# Fitting a nanobody to transcription-repair coupling factor

The surface covered by this nanobody is a helical stretch, mixing polar and nonpolar side chains, beside a β-strand. It belongs to a transcription-repair coupling factor from Verrucomicrobiota, and the sequence shown may be just one domain.

Target sequence: MLVHTVYFYLKPEISESEKAQFVKQVKTLEKIETVRSFYVGTPAATPDRPVIRKDYSVALTVVLDDLEGHDIYQVHQIHKDFIANNNHLWAEVVIYDAN

Starting nanobody: DVQLQESGGGSVQAGGSLTLSCTASGLEFGIDIFGWYRQAPGKERELIATIIDERGTNYKDSVQGRFIITRDNTGDNTKSTVTLQMNRLKPEDTAVYYCNTRPWYRPKETWGQGTRVTVSS

Predicted structure:
């Protein structure tokens, strides 16, 4: 299995209502056929500690079968549409892939 | 590293057409974002069209319906040719045109050298 973890850093001028709409757009990625499990959220209200990063806007975790499933996900039309429609909202995206 | 080569600029009479080309190498999965910008004399550089693929195109209102951006990726998705077909050209389209690309996940851009387009009335 491959765990694809993504942290979106939205531009500071993006409103809470725009962020909520962005989360709905992120959820469309679940329809990609190689996705085994899918979770999207915002920073949790765990206690502040130096080791905990809460500076991201939206976190996405996608579980895929393998590297082939990852490559299909990356170039999938749904993923391309998501980027085309939403890339203006983020300042940066950070990705951690593990297997 | 991403590398860009532009071509196709030149002079044309108003109402004419030109095709600009941008050849790119060193891409990631063929999902990098491309743009065409232009800078008219005495004006700021402006974005006029973007592309990820044939479904993911956007145009500035002033060129919508006249300019067509297309992209063709090579088989391994590490190389692309991005084309700007410019139809029904007007003197106000006179500018230096720049190809640009960035990864979808950050704003770190690579720019072409620019190609001059002159439209005579």
């Amino acid at each position: 299995m491959l765990v694809h973890t993504v942290y979106f850093y939205l531009k500071p001028e993006i409103s809470e209502s725009e962020k909520a709409q962005f989360v709905k757009q992120v959820k469309t990625l679940e329809k990609i056929e190689t996705v085994r499990s899918f979770y999207v959220g915002t920073p949790a209200a765990t206690p502040d500690r130096p080791v905990i990063r809460k500076d991201y806007s939206v976190a996405l975790t996608v579980v895929l079968d393998d590297l082939e499933g990852h490559d299909i996900y990356q170039v999938h039309q749904i993923h391309k549409d998501f980027i085309a429609n939403n890339n203006h909202l983020w300042a940066e995206v950070v990705i951690y892939d593990a297997n | 590293d991403v590398q860009l080569q532009e071509s196709g600029g030149g002079s044309v009479q108003a109402g004419g057409s030109l095709t600009l080309s941008c050849t790119a190498s060193g891409l990631e999965f063929g999902i990098d974002i491309f743009g065409w910008y232009r800078q008219a004399p005495g004006k700021e550089r402006e974005l006029i069209a973007t592309i990820i693929d044939e479904r993911g195109t956007n145009y500035k209102d002033s060129v919508q319906g006249r300019f067509i951006i297309t992209r063709d990726n090579t088989g391994d998705n590490t190389k692309s040719t991005v084309t700007l077909q410019m139809n029904r050209l007007k003197p106000e389209d006179t500018a230096v045109y720049y190809c640009n690309t960035r990864p979808w996940y950050r704003p770190k851009e690579t720019w072409g050298q620019g190609t001059r387009v002159t439209v005579s009335s």

All structures and binding outcomes here come from computation rather than measurement. Numbering runs sequentially along each chain, not by an antibody scheme.

At the start, the binder's CDR1 and CDR2 loops lie along the helical face, around target K80 and I83, while CDR3 reaches the strand at target V93. Each design makes changes to the incumbent, the best binder so far. Changed residues are always the binder's, and their contact partners are the target's.

## Across the helical face and the strand

The first design combines I33→A, R55→Y, R106→Y and P107→R. I33 rests on target I83 and N87, while R55 lies against Q77 and forms a salt bridge with D81. R106 and P107 only graze A91. With these changes applied, predicted binding is reduced, and the starting nanobody stays. The variant has no reliable docked position, so lost packing and a lost charge pair are only plausible causes.

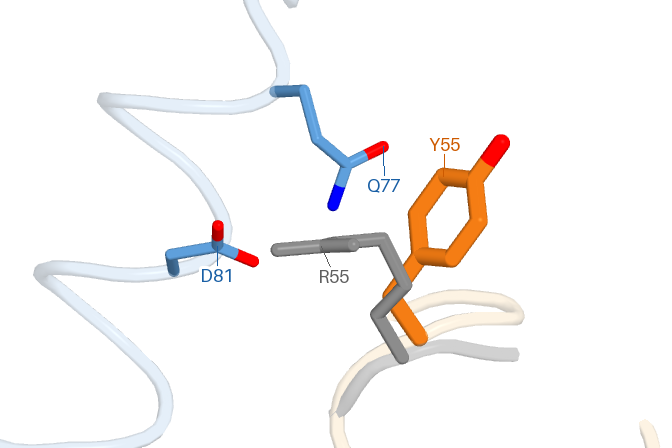
R55→Y near target Q77 and D81, with the variant overlaid on the earlier pose, the old side chain gray, the new one orange and target residues blue. Here and below, any dashes link polar atoms that lie close in one sampled model; only those that persist from model to model count as bonds in the text.

The next design pairs R102→K with Y105→W. R102 hydrogen-bonds to target N87, and Y105 lies against V93, their backbones joined by a hydrogen bond. In predicted binding, the pair makes the binder inferior to the incumbent. Its placement is uncertain, leaving no contacts to show whether the shorter cation or the larger ring matters.

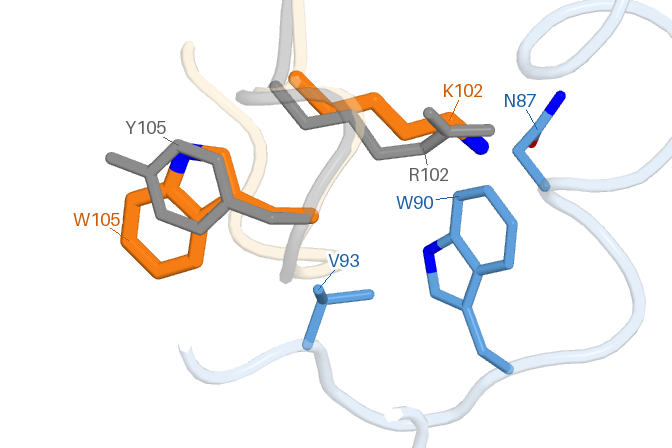
Y105→W and R102→K with target N87, W90 and V93.

R102→K now comes with I52→L, at a CDR2 position that touches target I83 and A84. This variant is expected to bind better and becomes the incumbent. L52 retains both contacts and adds K80, while K102 has no steady partner. Leucine branches farther from the backbone than isoleucine and may fit the helix better, although neither change is tested alone.

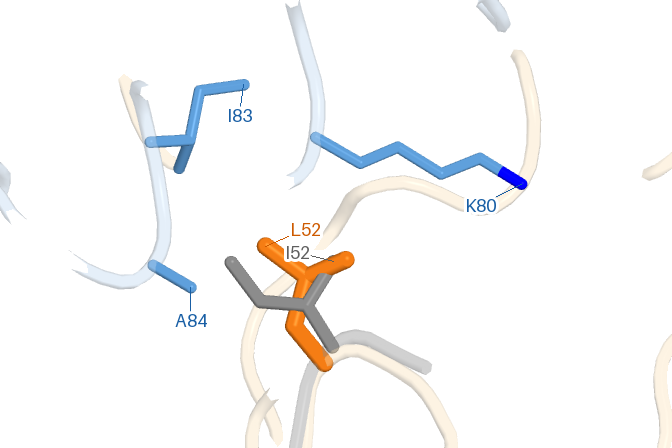
I52→L with target K80, I83 and A84.

## The surface around target I83

I31→D and L52→V alter two neighbours of target K80, with L52 also covering I83 and A84. With both applied, predicted binding is greatly reduced, and no dependable pose emerges. Aspartate could in principle pair with lysine, but I31 may be using the lysine's hydrocarbon stem, and valine shortens the reach of position 52.

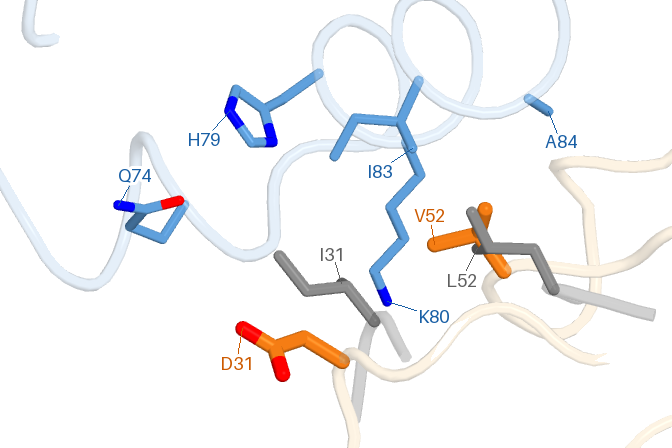
L52→V and I31→D with target Q74, H79, K80, I83 and A84.

Another design joins F29→E to L52→F. F29 lies across target H70, D71, Q74 and V75, and L52 across K80, I83 and A84. The computed binding is far inferior to the incumbent's, with no clear docking arrangement. A phenyl ring may crowd the helix at position 52, but its effect cannot be separated from that of E29.

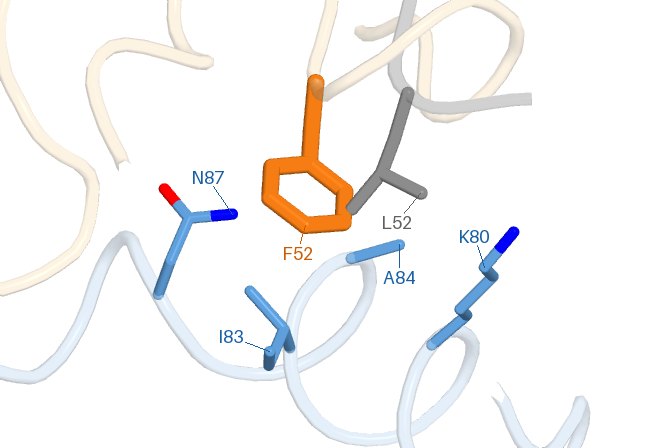
L52→F with target K80, I83, A84 and N87.

F29→N replaces the same CDR1 ring, this time alongside W104→D. W104 nestles against target I83, W90, V93 and I95 and makes a backbone hydrogen bond to W90. The variant is dropped, as it is predicted to bind much worse. It cannot be placed reliably, plausibly because a small charged group is a poor substitute for a ring spanning the nonpolar surface between helix and strand.

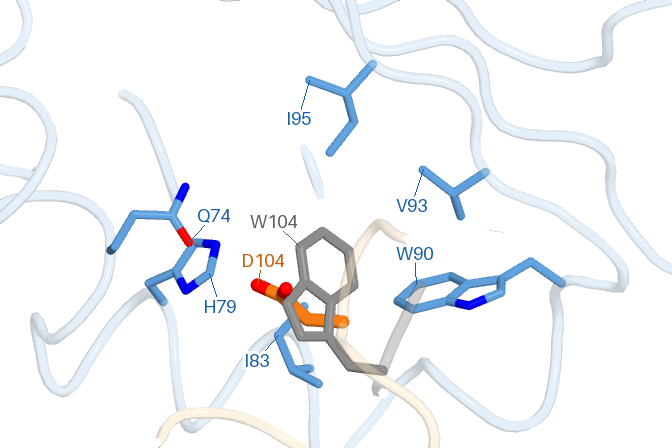
W104→D with target residues including I83, W90, V93 and I95.

L52→M and W104→F exchange two side chains that meet at target I83 for other hydrophobic ones. With these applied, modelled binding falls sharply, and the pose is unresolved. Hydrophobicity alone seems insufficient: the shape of leucine, the breadth of tryptophan, or both may matter.

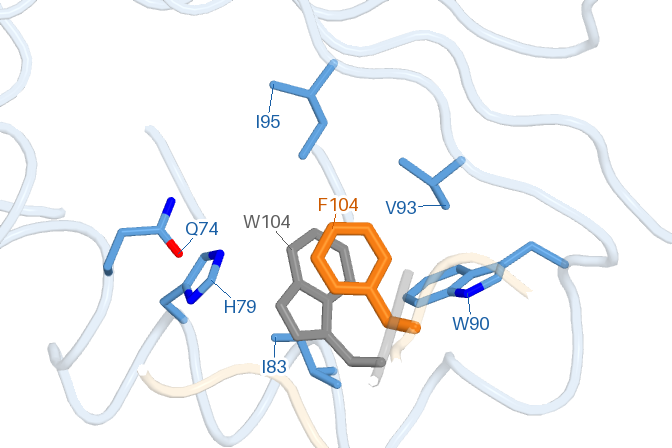
W104→F with target residues including H79, I83, W90 and V93.

The next design carries I31→V, L52→E, R55→L and P107→D. I31 and L52 share target K80, L52 also meets I83 and A84, R55 engages Q77 and D81, and P107 skims A91. In predicted binding, this set leaves the binder far behind the incumbent. No trustworthy pose results. Placing a carboxylate against nonpolar side chains while removing a salt bridge is a likely cost.

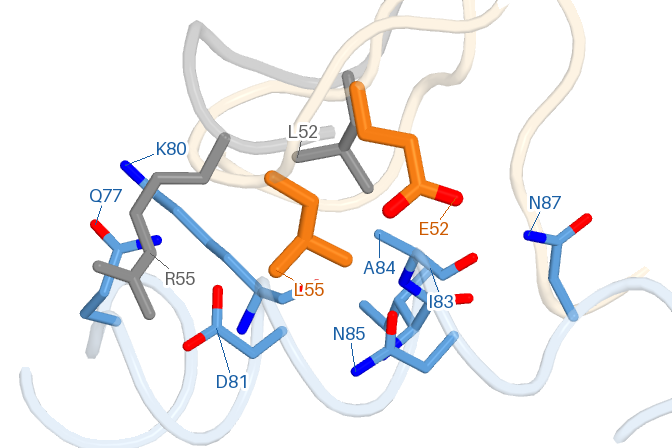
L52→E and R55→L, overlaid on the earlier pose, near target Q77, K80, D81, I83 and A84.

## The rim of the site

G56→N and P107→M change residues that only brush target A84 and A91, respectively. This variant is a keeper, predicted to bind much better, and both changes carry forward. N56 hydrogen-bonds to D81 and rests on A84, while M107 settles against A91. Both appear to turn near misses into useful contacts, with an amide facing an acid and a nonpolar chain facing a methyl group. Their separate contributions are unknown.

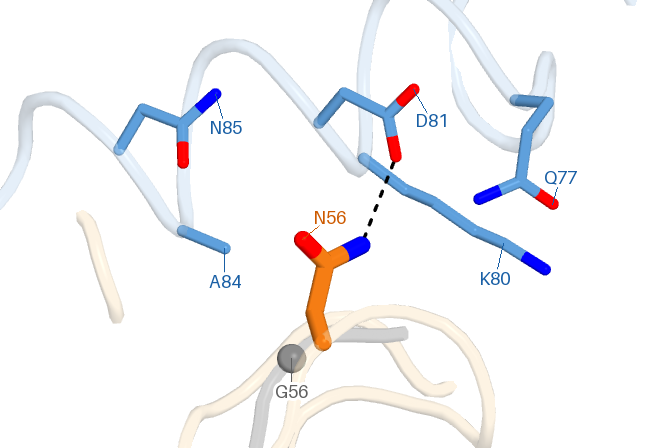
G56→N with target Q77, K80, D81, A84 and N85.

I33→R replaces a contact with target I83 and N87, and Y105→W enlarges the ring beside V93. With the pair applied, binding is expected to weaken. R33 finds no lasting partner, whereas W105 preserves the tyrosine's packing and backbone bond. Binder W104 gains a backbone hydrogen bond to target N87, which may not make up for the packing lost at position 33.

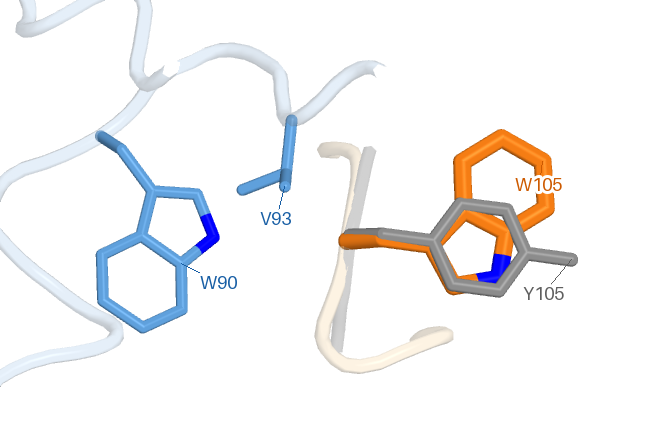
Y105→W with target W90 and V93.

## CDR1 and the helical face

F29→L and I31→P both fall in CDR1. F29 covers target H70, D71, Q74 and V75, and I31 now touches both K80 and I83. The changes make the binder far inferior in computed binding. L29 retains only D71 and V75, P31 trades K80 for H79, and binder W104 also picks up H79. Proline's restricted backbone may reshape the loop unfavorably, though the smaller residue at 29 could contribute.

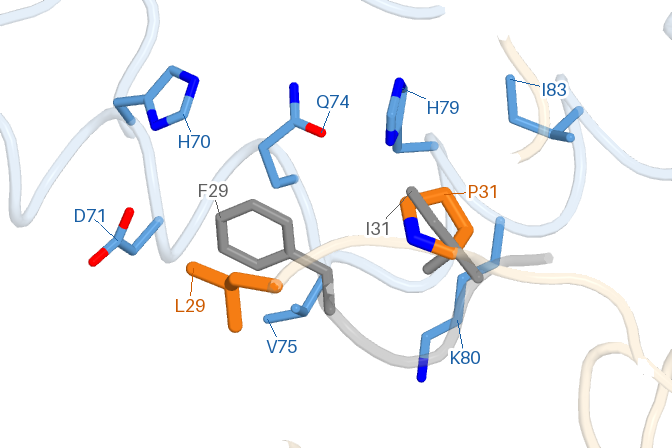
F29→L and I31→P with target residues including D71, V75, H79, K80 and I83.

The same two residues, with the same contacts, next undergo F29→D and I31→L, joined by N58→T and K108→T at positions lacking steady target partners. The variant is predicted to bind better and takes over as incumbent with all four changes. L31 holds K80 and I83, D29 and both threonines make no stable contact, and binder K102 gains a hydrogen bond to target N87. The F29 ring thus appears dispensable in this setting, though the contacts do not clearly explain the gain.

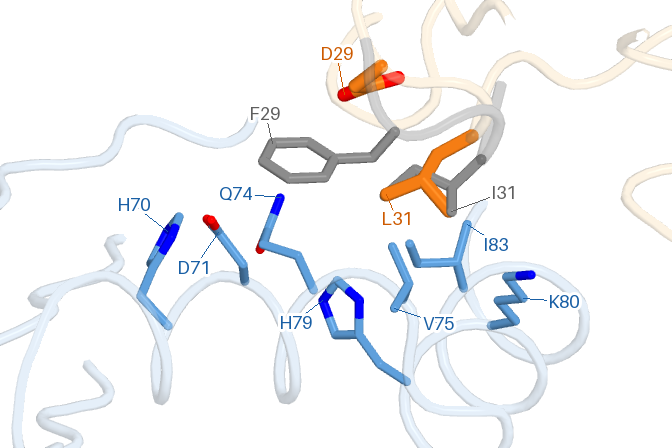
I31→L and F29→D with target residues including H70, D71, V75, K80 and I83.

I33→T and L52→N introduce polar groups where I33 touches target N87 and L52 covers K80, I83 and A84. With them applied, predicted binding is greatly reduced, and the binder has no well-defined placement. Although similar in size to the residues they replace, these side chains may pay for shedding water without finding hydrogen bonds in return.

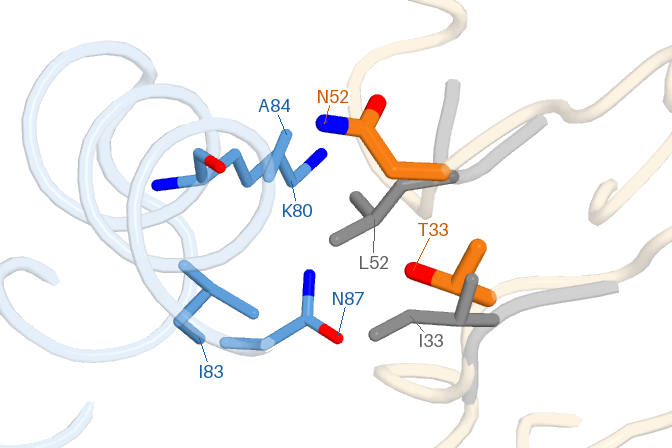
L52→N and I33→T, overlaid on the earlier pose, with target K80, I83, A84 and N87.

L31→I and M107→P restore two starting residues. In the incumbent, L31 touches target K80 and I83, and M107 reaches K11 as well as A91. In modelled binding, the reversal is inferior. I31 keeps only K80, and P107 merely grazes A91. Lost packing is the likely reason, at either position or both.

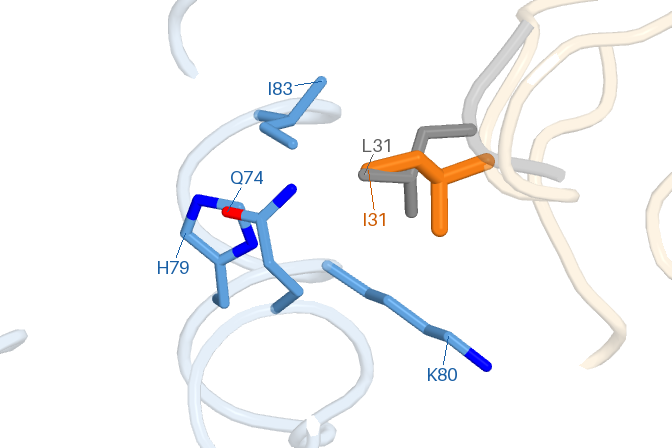
L31→I with target Q74, H79, K80 and I83.

## CDR2 and its neighbours

I33→E puts an acid at the contact with target N87, while L52→G removes the side chain lying on K80, I83 and A84. The variant is set aside, with much weaker binding predicted. No convincing pose is found. Glycine probably leaves a gap and loosens the loop, and glutamate may be costly to bury.

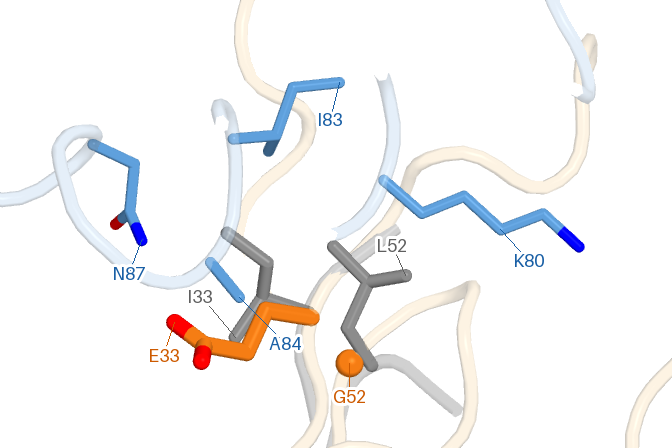
L52→G and I33→E, overlaid on the earlier pose, with target K80, I83, A84 and N87.

D53→N and R55→S neutralize two residues at target Q77, where D53 makes a hydrogen bond and R55 now contributes only packing. With both applied, expected binding drops steeply. N53 just brushes Q77 and K80, and S55 scarcely reaches Q77. This polar patch may favor a charged hydrogen-bond acceptor with a long side chain beside it.

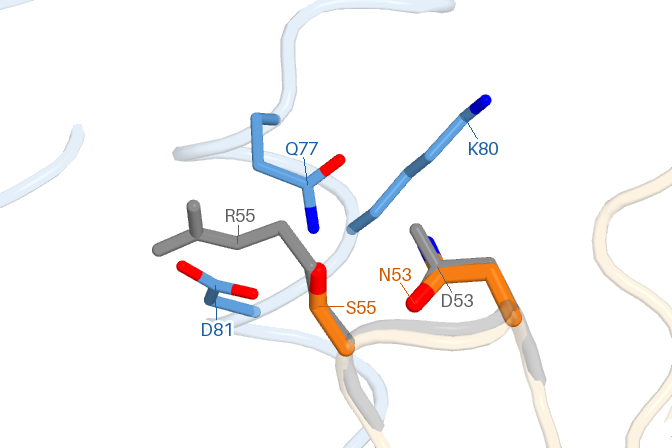
D53→N and R55→S with target Q77, K80 and D81.

N56→Y and Y105→W enlarge two side chains. N56 bonds to target D81 and rests on A84, while Y105 pairs with V93. In predicted binding, the design is far inferior to the incumbent. Yet Y56 hydrogen-bonds to Q77 and D81 and lies against D81 and A84, and W105 keeps the V93 contacts. Elsewhere, binder L31 loses target I83, and binder D53 swaps its Q77 bond for a salt bridge with K80. The added bulk may displace neighbouring residues, but the contacts do not explain so large a loss.

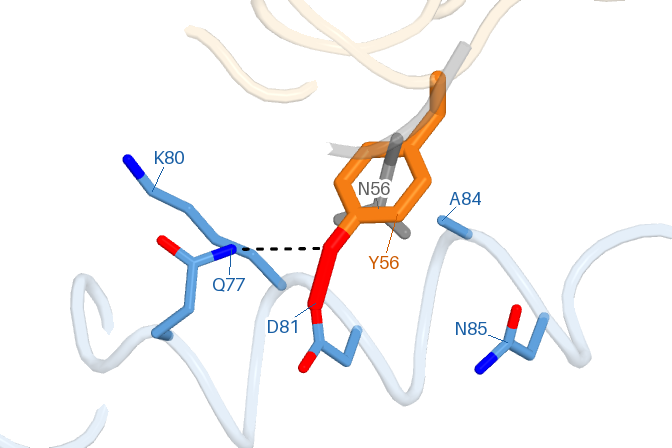
N56→Y with target Q77, K80, D81, A84 and N85.

I33→L and R55→I replace residues resting on target N87 and Q77, respectively. The variant is dropped, as its computed binding is much worse. L33 has no steady contact, and I55 lies against H88, well along the chain from Q77. This suggests that the binder has shifted on the target.

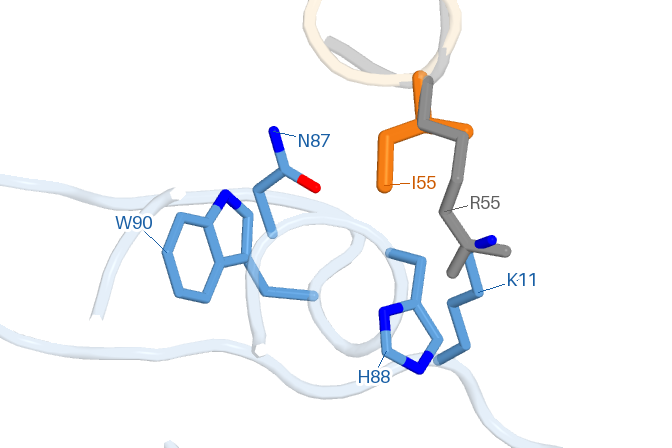
R55→I, with the old binder overlaid on the new pose, near target K11, N87, H88 and W90.

## The whole interface

The best design carries F29→D, I31→L, I52→L, G56→N, N58→T, R102→K, P107→M and K108→T. It is predicted to bind far better than the starting nanobody, and its interface is modelled with confidence.

Final nanobody: DVQLQESGGGSVQAGGSLTLSCTASGLEDGLDIFGWYRQAPGKERELIATILDERNTTYKDSVQGRFIITRDNTGDNTKSTVTLQMNRLKPEDTAVYYCNTKPWYRMTETWGQGTRVTVSS

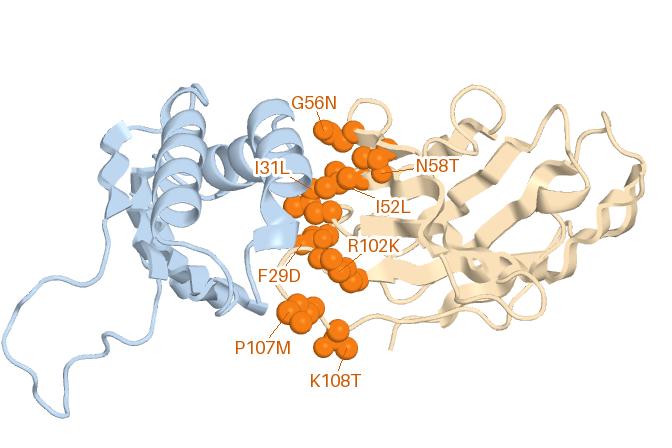
The final complex, with the target pale blue, the binder pale orange and side chains that differ from the start as orange spheres.

Because every design changes several residues, preferences at single positions remain inferences. The predictions favor a closely fitted hydrophobic centre: leucines at binder positions 31 and 52 against target K80 and I83, isoleucine at 33 beside target N87, and tryptophan at 104 bridging helix and strand. Along the strand, they favor tyrosine at 105, paired through its backbone with target V93, and methionine at 107 reaching target A91 and K11.

Around this centre, the predictions favor matched polar partners: binder D53 and R55 at target Q77, binder N56 at target D81, and binder K102 at target N87. Position 29 need not be aromatic. They disfavor designs that make position 52 smaller, polar, aromatic or unbranched, shrink W104, replace I33 or R55, or put larger rings at 56 and 105. Added contacts appear most useful when they leave the central packing intact.